User: What chemical problem does this site pose for a binder?

Advisor: The target, a transcriptional repressor from Aureicoccus marinus, presents helical leucines bordered by polar side chains and loops. A binder has to cover the greasy part while giving partners to any polar groups it buries. All structures and changes in binding described here are computed, not measured.

User: Here are the target and a 79-residue minibinder to start from.

Target: MIMSTELQTQLLDSKGLKKTPIRRELVSLFLQNSNALSFHDIQDGMSSKLDKSTLYRNLTSFEEAGLIHKINDHSGIAKFALGQQDLSDDHAHFVCDNCETVSCMEGSVSIDVKVDDKVHVKQIQTIVHGICGNCNS

Starting binder: MSEEERERIREKFLRFLEKNEEPIRELLREMREEGRSASNVLAFLALIFNISRSEAAALLRELVEDIPDEIVFLIRENQ

Predicted starting complex, target first:
Amino acid sequence: MIMSTELQTQLLDSKGLKKTPIRRELVSLFLQNSNALSFHDIQDGMSSKLDKSTLYRNLTSFEEAGLIHKINDHSGIAKFALGQQDLSDDHAHFVCDNCETVSCMEGSVSIDVKVDDKVHVKQIQTIVHGICGNCNS
Amino acid sequence: MSEEERERIREKFLRFLEKNEEPIRELLREMREEGRSASNVLAFLALIFNISRSEAAALLRELVEDIPDEIVFLIRENQ
């Protein structure tokens, strides 16, 4: 079911993105899916048929605007999740080693490391590997 | 963030939830029908107000009495 365009429009506006039908559909897909999505997942979930280069350009624009972020789960397959990634972001991503789903975890992770004063940290991404409830039951 | 900035964001957050009750309720209902968590509603609010998910969750918890009961119910039911 297609959700109301009001939320999609407000999100695109908040990030200064032009409100095209394709972009509204992309936002809807991310809002309706709690798991991170691979490029293939996005292609399969879109009603609109897009060639790869067009989809890639839109995903790149979303990432540059801070609407989505790429998750490095070391699977060799890029996955994307809704949300801005910055140094103050305190959420983690859970990766199931059995079914390979990637989800956003609630709560925060505390990291206590010493960094040389001359080092500029740009981002921290916290990945938790394990077996999800579905696979562990 | 400063206490003044937090209070300003809190007021805007509440007004946004009140103004957008129906679309948010519809989104939560769709996610419930598909057996999905409501974590993306927190992500949405965090993006709109340029705050962390933890800050958005804290504001929702603070504003329970000030938020329309239907939205509070749907958020709690999808967690």

What does Phe44Val, in the binder's second helix, do?

Advisor: This candidate is predicted to bind more weakly. Phe44 lies against target Leu7, Leu11 and Leu31, whereas valine reaches only the first two, and binder Pro23 and Ile24 also lose Leu7. Valine is probably too short to span the patch, so the starting design remains the running best.

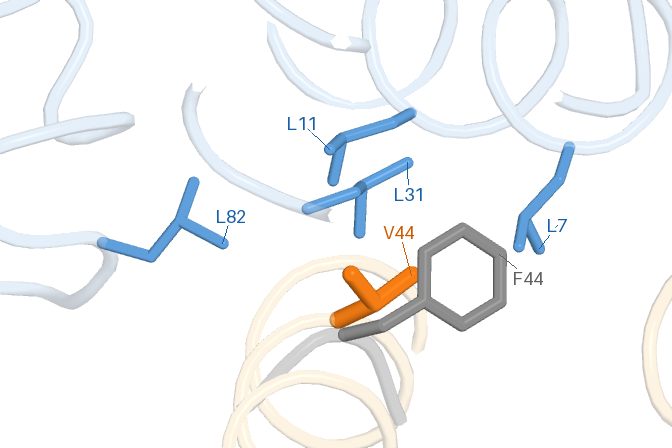
Phe44Val beside target Leu7, Leu11, Leu31 and Leu82, with the old side chain gray, the new one orange and target residues blue. Only one of the repeated predictions is pictured each time, with dashes for its possible hydrogen bonds; the text goes by what most predictions agree on, which may be fewer bonds.

User: And Leu47Asp, a turn along that helix?

Advisor: Predicted binding is greatly reduced. Leu47 nestles among target Leu11, Lys15, Leu67, Leu82, Gly83 and Gln84, and its backbone hydrogen-bonds to Lys15. With aspartate, no reliable bound arrangement emerges. Burying a charge among leucines is likely costly, even with a lysine nearby. Leucine stays.

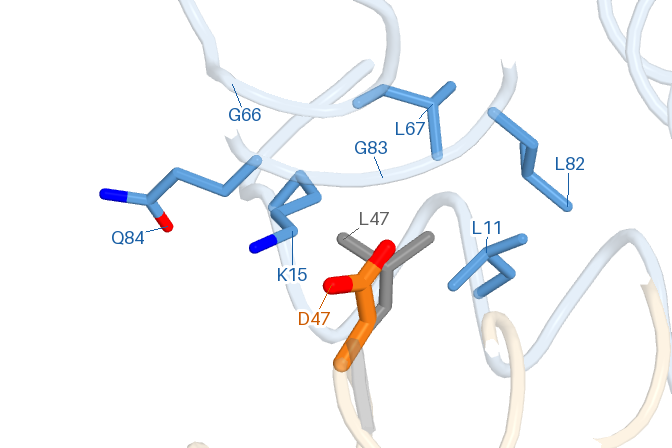
Leu47Asp among target Leu11, Lys15, Leu67, Leu82 and neighboring residues.

User: What about Glu30Asp, in the first helix, with Phe44Ile?

Advisor: The pair is predicted to be deleterious and is dropped. The shorter Asp30 loses glutamate's hydrogen bond to target Gln32, while Ile44 keeps target Leu11 and Leu31 but misses Leu7. Binder Leu47 also loses its backbone bond to target Lys15. Either substitution could be responsible.

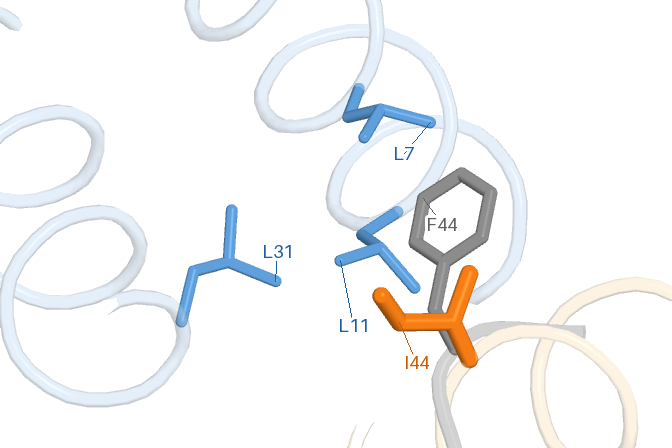
Phe44Ile with target Leu7, Leu11 and Leu31.

User: How does Asn40Glu, in the second helix, fare?

Advisor: It is predicted to bind far more weakly. Asn40 hydrogen-bonds to the backbone of target Phe30 and Asn33 and touches target Leu31 and Leu82. The glutamate candidate cannot be placed with confidence and is discarded. Longer, charged and unable to donate hydrogen bonds, glutamate probably suits this stretch of backbone poorly.

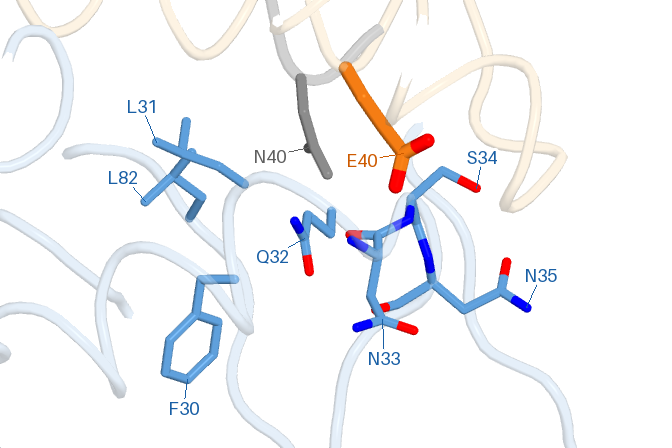
Asn40Glu laid onto the earlier design's pose, near target Phe30, Leu31, Asn33 and Leu82.

User: What happens with Phe44Leu?

Advisor: Predicted binding is essentially unchanged. Leucine holds target Leu7 and Leu31, though it gives up Leu11. Unlike valine or isoleucine, it still bridges the two target helices, which may be what counts. With no gain, the running best keeps phenylalanine.

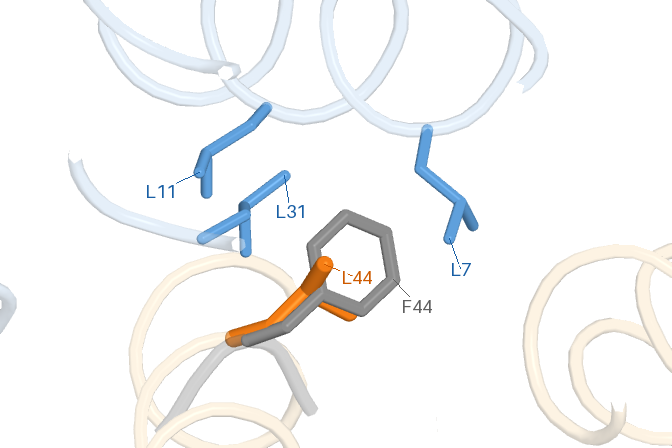
Phe44Leu next to target Leu7, Leu11 and Leu31.

User: And Glu34Lys, in the binder's first helix?

Advisor: This substitution is predicted to be beneficial, and it enters the running best. Glu34 has no lasting target contact and lysine only grazes target Met1, while a few contacts elsewhere disappear. The contacts do not explain the gain, though reversing the charge might help at longer range.

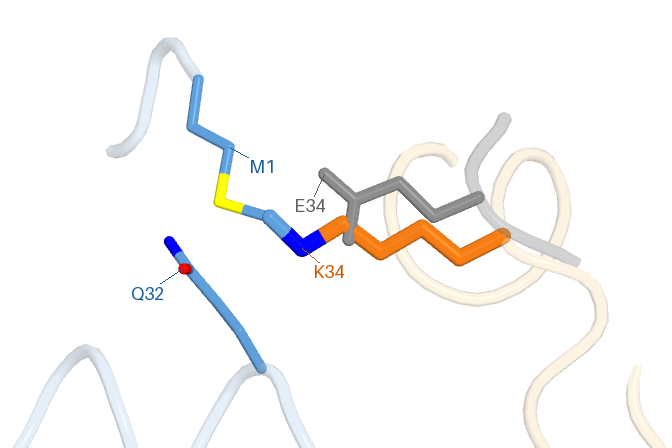
Glu34Lys with target Met1 and Gln32.

User: What about Asn40Ser with Ser54His, in the third helix?

Advisor: The candidate is predicted to bind more tightly, so both are carried forward. Ser40 trades asparagine's bonds to the backbone of target Phe30 and Asn33 for one to the backbone of target Leu31, against which it also rests. Ser54 only brushes target Asp90 and Ser108, and histidine finds no steady partner. A compact donor at position 40 is a plausible explanation, but neither substitution is tested alone.

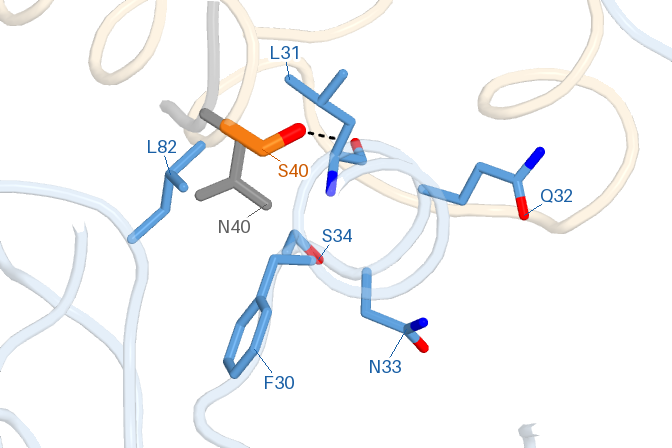
Asn40Ser alongside target Phe30, Leu31, Asn33 and Leu82.

User: What comes of Arg36Leu, in the loop after the first helix, with Phe44Trp?

Advisor: Predicted binding is sharply reduced, and neither is kept. Leu36 loses arginine's hydrogen bond to the backbone of target Gln32 and touches target Met3 instead. Trp44 bonds to the backbone of target Leu7 and contacts Gln10 and Leu11, but leaves target Leu31. The binder shifts, gaining a salt bridge from its Arg61 to target Glu106 while its Asn20, Pro23 and Ile24 lose their hold on target Gln10 and Leu7. The lost loop bond, the bulky ring or both could be the cause.

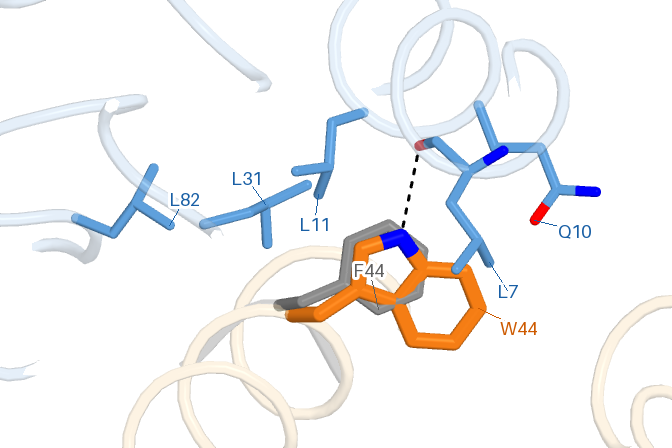
Phe44Trp with target Leu7, Gln10, Leu11, Leu31 and Leu82.

User: And Arg36Leu with Ser39Arg, in the second helix?

Advisor: This pair is predicted to be strongly deleterious and is set aside. Leu36 touches target Gln32 but cannot hydrogen-bond through its side chain. Arg39 gives up serine's bond to the backbone of target Ser34, merely skimming Ser34, Cys104 and Glu106. Binder Ser52 and Arg53 also lose contacts with target Asp89. Removing two neighboring backbone bonds probably loosens this edge.

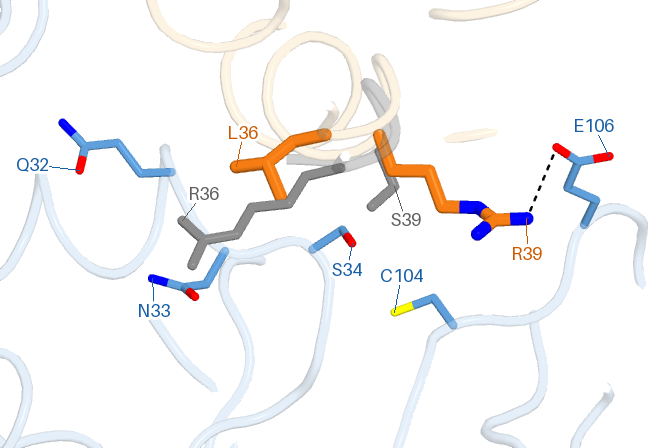
Arg36Leu and Ser39Arg near target Gln32, Asn33, Ser34, Cys104 and Glu106.

User: What does Ser40Glu do?

Advisor: It is predicted to bind much more weakly, so serine stays. Where Ser40 bonds to the backbone of target Leu31, glutamate again leaves no dependable model of the complex. Together with the asparagine and serine results, this suggests the spot needs a small, neutral donor.

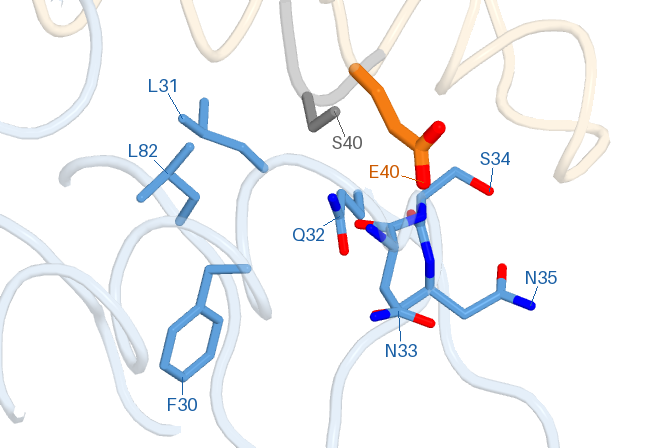
Ser40Glu laid onto the earlier design's pose, near target Phe30, Leu31, Gln32 and Asn33.

User: How about Arg32Lys, in the binder's first helix?

Advisor: The substitution is predicted to be neutral and is not adopted. Neither side chain makes steady contact with the target, and the positive charge is preserved, so little changes.

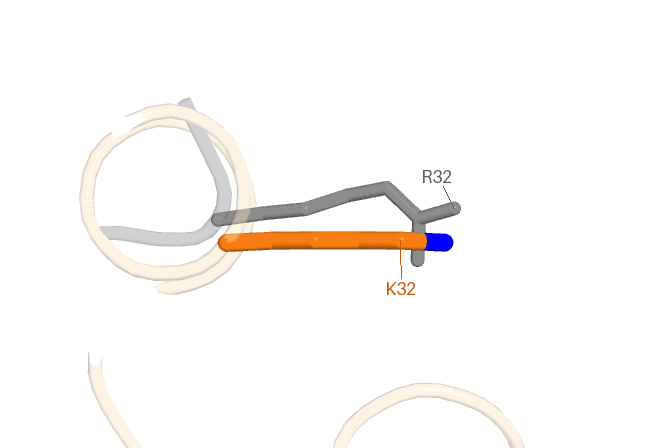
Arg32Lys, with no target residue close enough to draw.

User: What about Arg36Leu with Phe44Tyr?

Advisor: Predicted binding is heavily reduced, and the running best stands. Leu36 again replaces the backbone bond to target Gln32 with simple contact. Tyr44 keeps target Leu7 and Leu11 and hydrogen-bonds to Gln10, but loses target Leu31. The binder shifts, forming the Arg61 salt bridge to target Glu106 as its Phe16 and Asn20 leave target Gln10. All three Arg36Leu candidates fare badly, which casts suspicion on that substitution without isolating it.

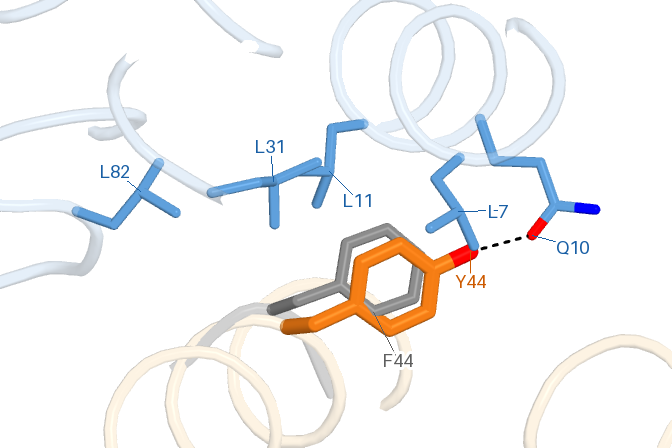
Phe44Tyr, in the candidate with Arg36Leu, beside target Leu7, Gln10, Leu11 and Leu31.

User: And Met31Leu, in the binder's first helix, with Phe44Tyr?

Advisor: Predicted binding is improved, and both join the running best. Binder Leu31 rests on target Gln32, as methionine does. Tyr44 retains all three of phenylalanine's partners, target Leu7, Leu11 and Leu31, and adds a hydrogen bond to the Leu7 backbone. With Arg36 present, the ring apparently covers the patch while its hydroxyl finds a partner, though the credit belongs to the pair.

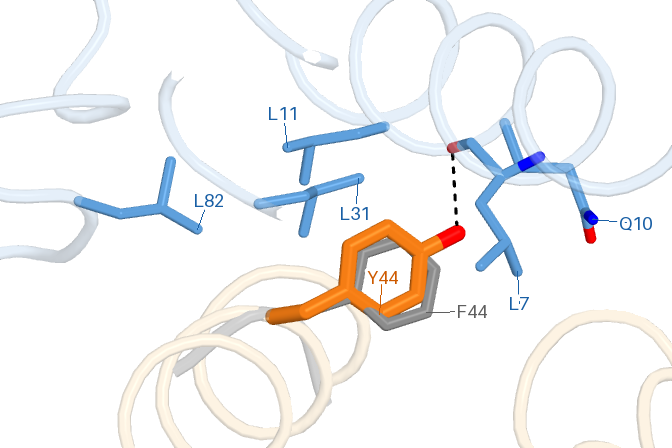
Phe44Tyr, in the candidate with Met31Leu, beside target Leu7, Gln10, Leu11 and Leu31.

User: What do Glu26Lys, in the first helix, and His54Arg do?

Advisor: Together they are predicted to be neutral, and neither is retained. Binder position 26 has no steady target contact either way. Arg54 gains a hydrogen bond to target Ser108 that histidine lacks, and binder Arg53 picks up target Cys104. Such peripheral contacts may add little because water competes for the polar groups.

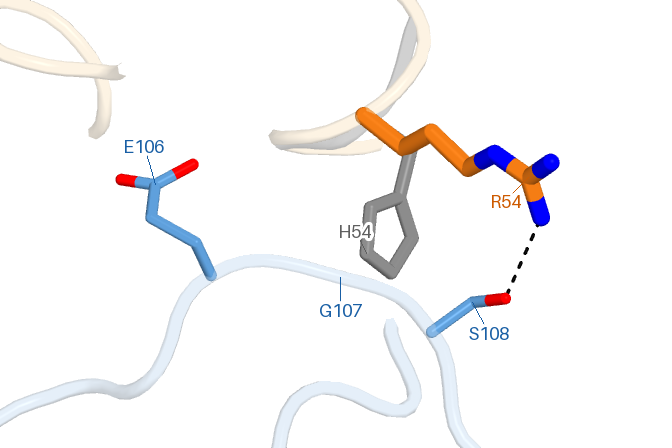
His54Arg near target Glu106, Gly107 and Ser108.

User: And Ile24Leu with Leu31Met, both in the binder's first helix?

Advisor: The candidate is predicted to bind about as tightly, leaving the running best in place. Leu24 meets target Leu7 just as isoleucine does. Met31 makes only glancing contact with target Leu31 and Gln32, while binder Ser39 gains a bond to the backbone of target Ser34. Restoring methionine at no apparent cost hints that tyrosine drives the earlier gain, although Ile24Leu clouds the comparison.

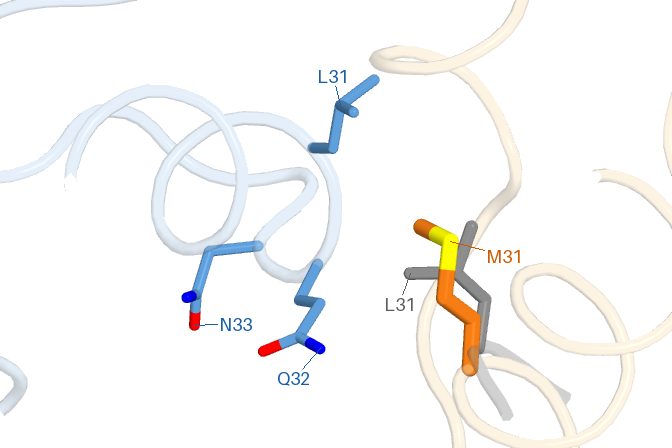
Binder Leu31Met with target Leu31, Gln32 and Asn33.

User: How does Ala57Val, in the third helix, turn out?

Advisor: Predicted binding stays about the same, so alanine is kept. Valine loses alanine's contact with target Glu106, while binder Arg53 forms a salt bridge to that glutamate. The two changes may offset each other.

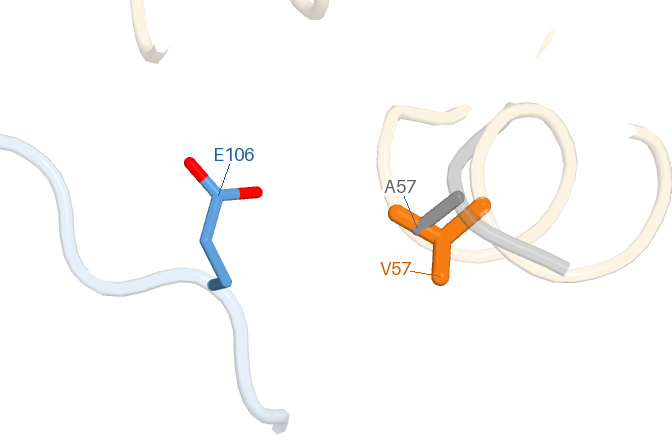
Ala57Val beside target Glu106.

User: Which design comes out best overall?

Advisor: The one carrying Met31Leu, Glu34Lys, Asn40Ser, Phe44Tyr and Ser54His. It is predicted to bind far more tightly than the starting design, with a confidently modelled interface.

Final binder: MSEEERERIREKFLRFLEKNEEPIRELLRELREKGRSASSVLAYLALIFNISRHEAAALLRELVEDIPDEIVFLIRENQ

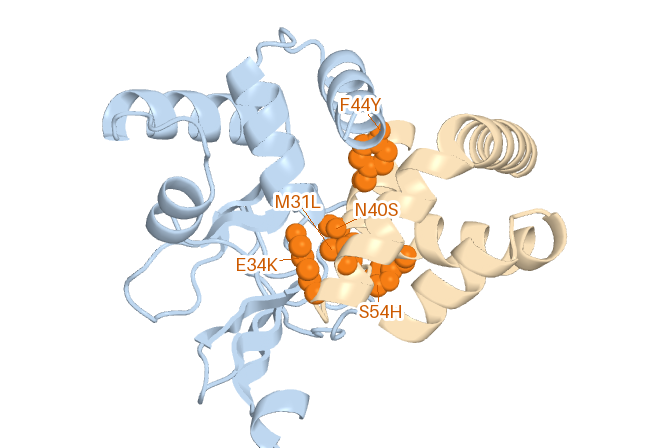
The whole final complex, with the target pale blue, the binder pale orange and side chains that differ from the start as orange spheres.

User: So what does this target want from a binder?

Advisor: The predictions favor a hydrophobic center on the binder's second helix. Leucine suits position 47, among target Leu11, Leu67 and Leu82. Position 44 needs a side chain spanning target Leu7 and Leu31: phenylalanine and leucine serve, and tyrosine can add a backbone hydrogen bond. From the first helix, binder Pro23 and Ile24 cover target Leu7, while Phe16 and Asn20 meet target Gln10.

Beside that center, they favor hydrogen-bond donors facing the target's backbone from Phe30 to Asn33: a small neutral one such as serine at binder position 40, and probably arginine at 36. Lysine is preferred to glutamate at binder position 34, for unclear reasons, while 26, 32, 54 and 57 appear tolerant of the substitutions tried.

They disfavor acidic side chains at binder positions 40 and 47, and valine at 44. Isoleucine or tryptophan at 44, leucine at 36 and arginine at 39 also warrant caution, though each appears only in combination.